Designing a minibinder against a YraN family protein

A lone tryptophan, in a loop just beyond a helix, was the most distinctive residue of the site studied on this YraN family protein from Alicyclobacillaceae. Beside it lay the helix's largely hydrophobic face and the edge of a β-sheet. All structures were predicted, and every effect on binding was judged from a model's assessment of the interface, never measured.

Target sequence, possibly a single domain: MGESFAAEYVERTMGWTILERNWRCQFGELDIVARHNDCIVAIEVKTRDQRRSFGTGAESVDARKRARLCRLLGVYLDRHIENSVCEARVDVIDIVTKRGVVVDFLHVFNAAEW

Starting binder, 86 residues: RRPTRRERRRNAVRNVDPRETFRRLEALLAGLNARYELRSTRNDDGTFDVETDIVDVPEEKAAEAEDLLELYGDLVADYLERAARR

The binder's first strand paired with the target strand running from Val103 to Phe109. Its second helix lay against the target's Met14, Trp16 and His36, while its third covered the target's Phe5 and Tyr9. Each round made swaps in the best binder so far, called the parent.

1. Y79W with A83E was predicted to strengthen binding. In the binder's third helix, Trp79 lay against the target's Phe5, Glu8 and Tyr9 as tyrosine had, though no longer against Thr13. Loop residue Glu83 traded alanine's faint contact with the target's Phe5 for a place near the like-charged Glu8. The broader ring seemed the likelier benefit, but neither swap was isolated. Both were carried forward.

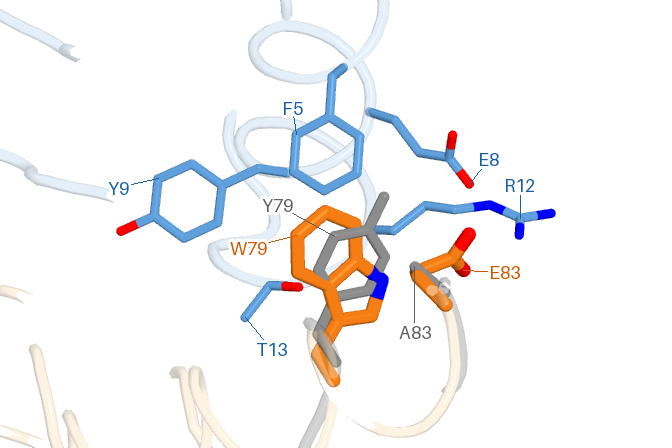
Y79W and A83E beside target Phe5, Glu8 and Tyr9, with old side chains gray, new ones orange and target residues blue. Dashes in these pictures mark polar contacts in a single prediction; the text counts only contacts that most of the models share.

2. L80Y and E83Y together were predicted to be harmful. On the third helix, Leu80 had touched the target's Phe5 and Phe105; tyrosine reached only Phe5, and the binder's Val76 also lost Phe105. Tyr83 removed the charge repulsion but found no lasting partner. Poorer coverage of the aromatic patch may have been the cost.

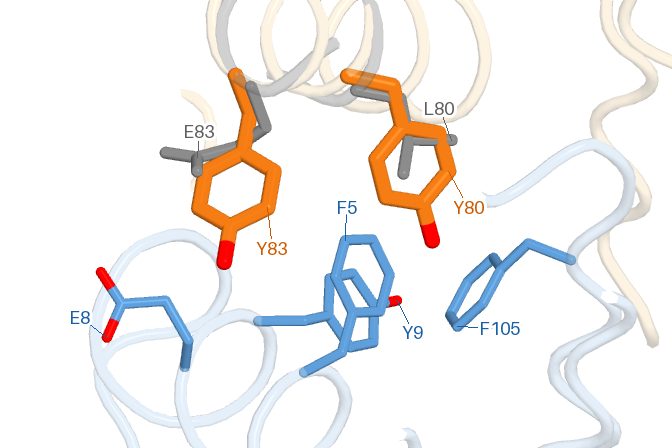
L80Y and E83Y near target Phe5, Glu8 and Phe105.

3. With W79Y and R86N, the design was less likely to bind, by the model. The restored tyrosine met the target's Phe5 and Tyr9 but missed Glu8, and the terminal Asn86 gave up arginine's marginal contact with that glutamate. This was consistent with a preference for tryptophan, without proving it.

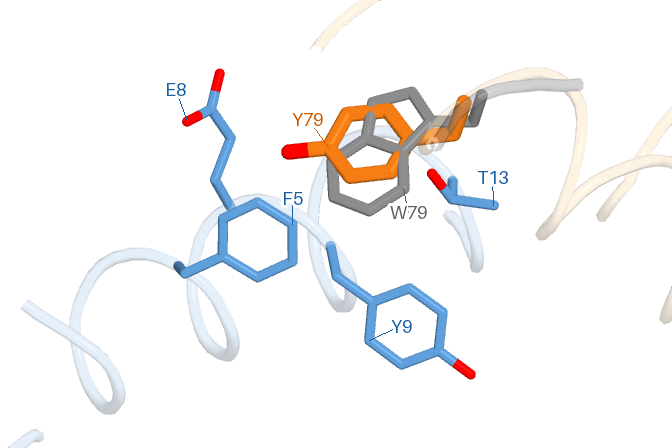
W79Y beside target Phe5, Glu8, Tyr9 and Thr13.

4. E37Q with L38K was predicted to impair binding severely. In the parent's first strand, Glu37 had rested on the target's Leu106 and Val108, and Leu38 had paired its backbone with His107. The model could no longer place the binder reliably. A charge at position 38, amid hydrophobic neighbours, was a plausible cause.

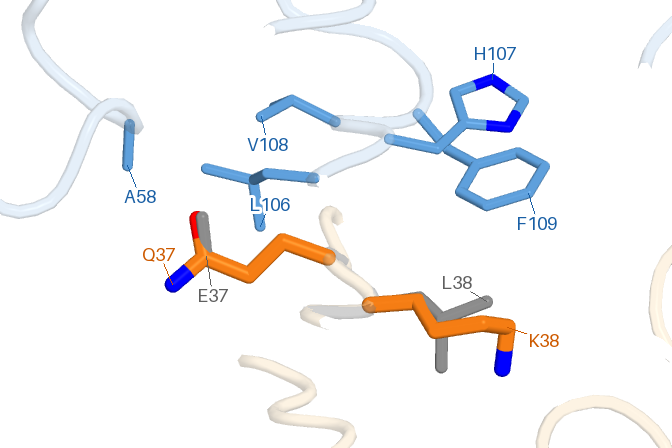
E37Q and L38K beside target Leu106, His107, Val108 and Phe109.

5. The swaps E26W and W79R were predicted to weaken binding greatly. On the second helix, Glu26 had hydrogen-bonded to the target's His36 and formed a salt bridge with Arg89; tryptophan merely leaned on Arg89. Arg79 abandoned the packing against the target helix and sat near the positive Arg12. Either change could have done the damage.

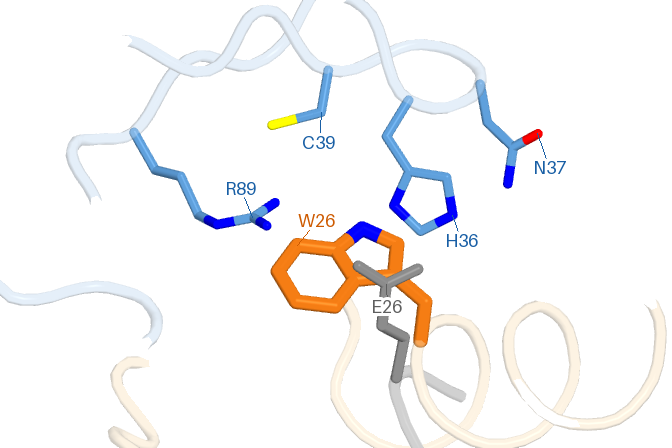
E26W near target His36 and Arg89.

6. S40L with Y72F was predicted to improve binding. Leu40 kept serine's backbone pairing with the target's Phe105 and added side-chain packing against it, although the binder's Val76 and Leu80 lost that ring. In the third helix, Phe72 touched the target's Thr13 as well as Met14. Both swaps removed a hydroxyl, which probably suited this nonpolar surface, and the design became the parent.

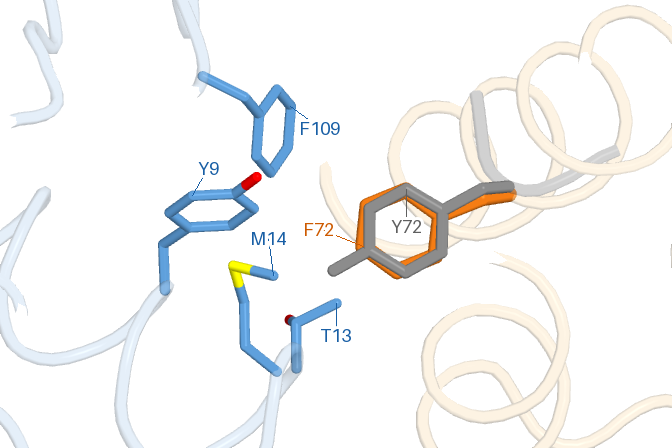
Y72F beside target Tyr9, Thr13 and Met14.

7. Combining A34P and R39T was predicted to be harmful. Proline, which has no amide hydrogen, lost the backbone hydrogen bond from the binder's loop to the target's Asn110. On the strand, short, neutral Thr39 could not reproduce arginine's salt bridge to the target's Asp104 and only grazed Leu106.

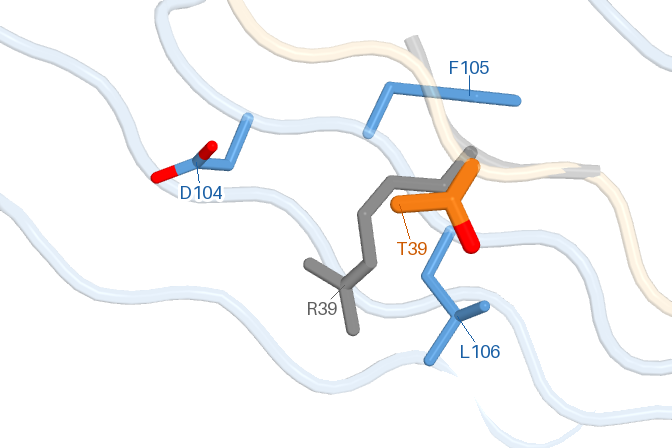
R39T opposite target Asp104, Phe105 and Leu106.

8. L38R with F48N left the design far less likely to bind, by the model. No dependable arrangement of the complex emerged. Leu38 had paired with the target's His107, whereas Phe48, on the second strand, had only brushed Val102. A positive charge at position 38 was again suspect, though losing Phe48 might also have unsettled the binder's fold.

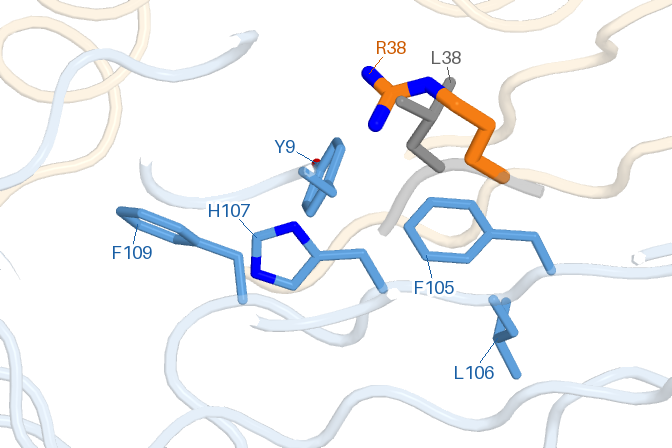
L38R among target Tyr9, Phe105, His107 and Phe109.

9. R19K and Y36D were predicted to weaken binding sharply. From the second helix, Arg19 had hydrogen-bonded to the backbone of the target's Glu11 and Arg12; lysine retained only the contact with Gly15. Asp36 preserved the strand pairing with the target's Phe109 but lost tyrosine's packing on it, suggesting that backbone pairing alone was insufficient.

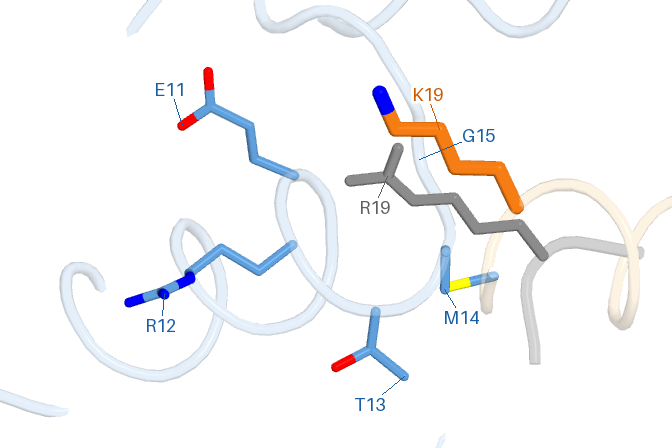
R19K near target Glu11, Arg12 and Gly15.

10. The pair R39K and F48H was predicted to impair binding. Lys39 still lay on the target's Leu106 but, despite its charge, made no salt bridge to Asp104. His48 was as peripheral to the target's Val102 as phenylalanine had been. Arginine's longer reach and forked tip may therefore have mattered.

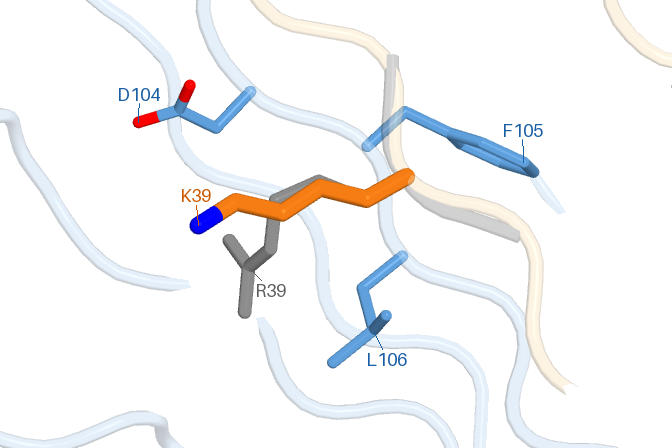
R39K opposite target Asp104 and Leu106.

11. Together, A34K, T41I and R42F were predicted to be harmful. Lys34 lost the backbone bond to the target's Asn110, and Ile41, lacking a hydroxyl, lost threonine's bond to Asp104. Phe42 stayed paired with the target's Val103 but left Val101. Both ends of the binder strand thus appeared less well secured.

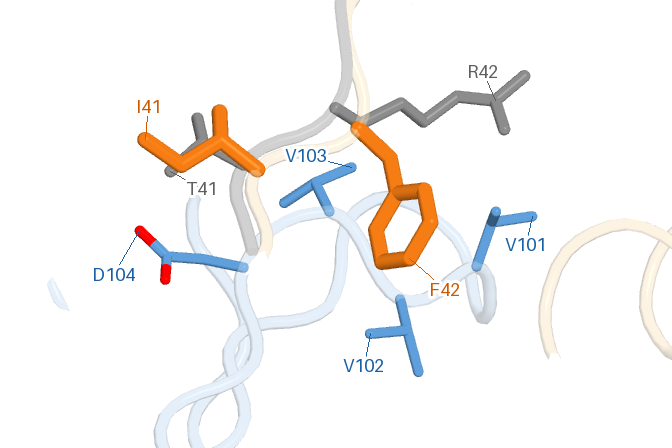
T41I and R42F along target Val101 to Asp104.

12. F22L, L40Y and R42S were predicted to weaken binding. On the second helix, Phe22 had nestled against the target's Met14, Trp16 and Phe109, which the smaller leucine scarcely reached. Tyr40 kept leucine's contacts with the target's Phe105, while Ser42 gained a hydrogen bond to the Val103 backbone but lost Val101. An underfilled hydrophobic hollow was one likely explanation.

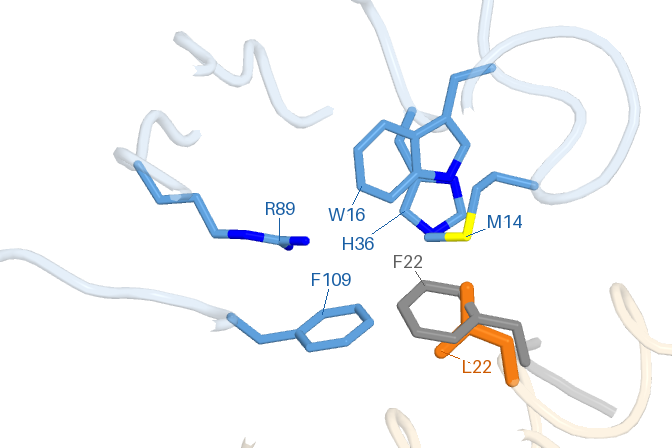
F22L facing target Met14, Trp16 and Phe109.

13. E26H with N33Q was predicted to be harmless, though no improvement, so the parent stayed. His26 replaced glutamate's polar bonds to the target's His36 and Arg89 with packing on His36 and Cys39. In the loop, Gln33 hardly met the target's Asn110, much like asparagine. The salt bridge seemed dispensable.

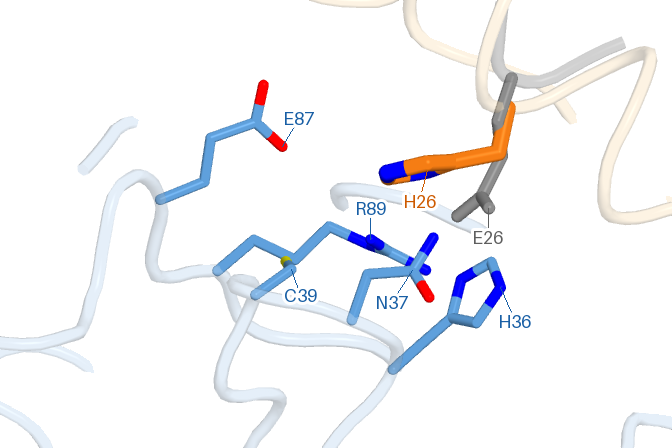
E26H near target His36, Cys39 and Arg89.

14. R35K and L40E were predicted to leave binding essentially unchanged, and were not kept. At the start of the strand, Lys35 exchanged arginine's salt bridge with the target's Glu113 for a hydrogen bond to the Asn110 backbone. Glu40 still paired with and lay against the target's Phe105, perhaps through its methylene groups, so this position did not appear to demand leucine.

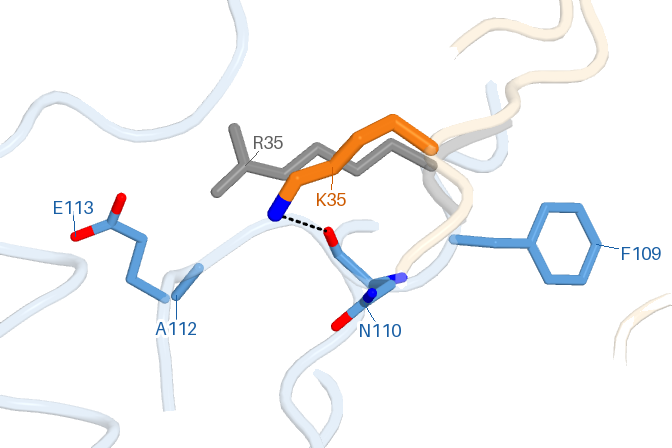
R35K near target Asn110 and Glu113.

15. The combination of F22Y, L38V and L40R was predicted to be very harmful. Tyr22 kept phenylalanine's packing and hydrogen-bonded to the target's Arg89, which lost its salt bridge with the binder's Glu26. Val38 and Arg40 retained their predecessors' contacts with the target's His107 and Phe105. These contacts did not explain so large a decline.

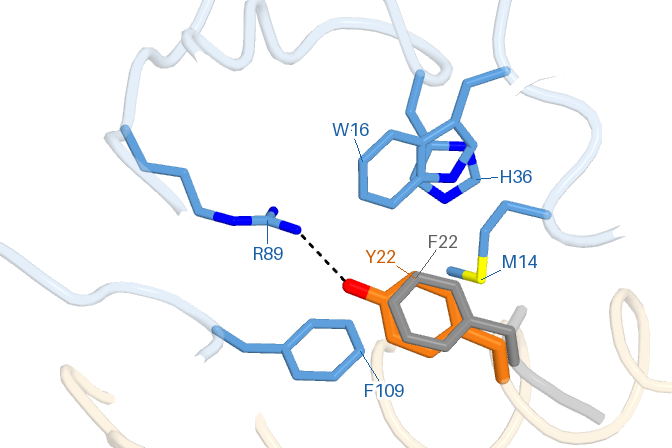
F22Y among target Met14, Trp16, Arg89 and Phe109.

16. With P18E, R19I and E26L, binding was predicted to weaken. Glu18 lost proline's slight contact with the target's Thr13, Ile19 lost arginine's hold on the end of the target helix, and Leu26 only skimmed His36. The binder's second helix had apparently lost its polar anchors.

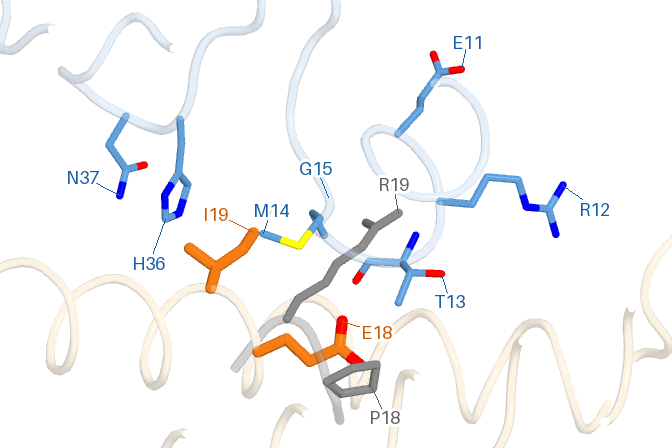
P18E and R19I near target Glu11, Arg12, Thr13 and Gly15.

17. F22Y, A34V and E83D were predicted to be helpful. Tyr22 again kept the hydrophobic packing and bonded to the target's Arg89 in place of the binder's Glu26. Val34 preserved the backbone bond to the target's Asn110, and the shorter Asp83 no longer sat near Glu8. All three were kept. Tyrosine's presence here suggested that the strand swaps had caused the decline in round 15.

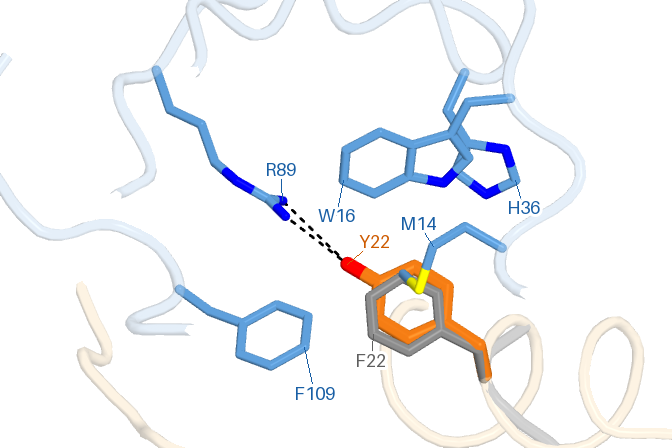
F22Y beside target Met14, Trp16, His36 and Arg89.

The design from round 17 was the best overall. It carried F22Y, A34V, S40L, Y72F, Y79W and A83D, had a confidently modelled interface, and was predicted to be far more likely to bind than the starting design.

Final binder: RRPTRRERRRNAVRNVDPRETYRRLEALLAGLNVRYELRLTRNDDGTFDVETDIVDVPEEKAAEAEDLLELFGDLVADWLERDARR

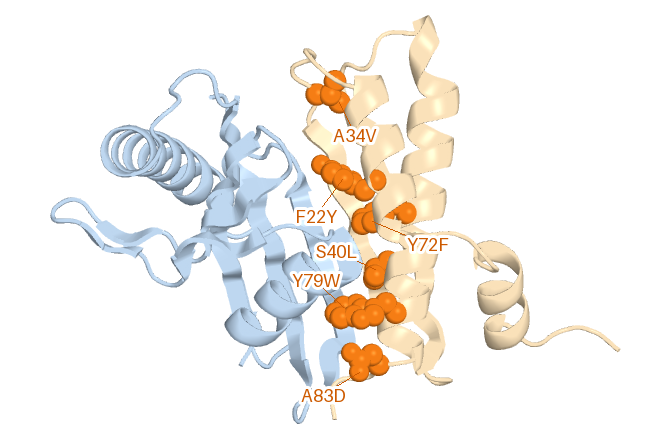
The final complex, with the target pale blue, the binder pale orange and side chains that differ from the start as orange spheres.

The predictions favored a binder strand paired with the target's Val103, Phe105, His107 and Phe109. Along it they favored an aromatic ring at binder position 36, leucine at 38, a side chain able to lie on Phe105 at 40, and arginine at 42. The binder's Arg39 and Thr41 supplied polar partners for the target's Asp104.

Around the strand, the favored binder placed an aromatic residue at 22 against the target's Met14, Trp16 and Phe109, with tyrosine also reaching Arg89. Its Arg19 bonded to the end of the target helix, while Phe72, Val76, Trp79 and Leu80 covered that helix's face. Because swaps always came in groups, these preferences remained inferences. The predictions argued against positive charge at binder positions 38 and 79, loss of the rings at 22 and 36, replacement of Arg19 or Arg39 even by lysine, and loop swaps that broke the backbone bond to the target's Asn110.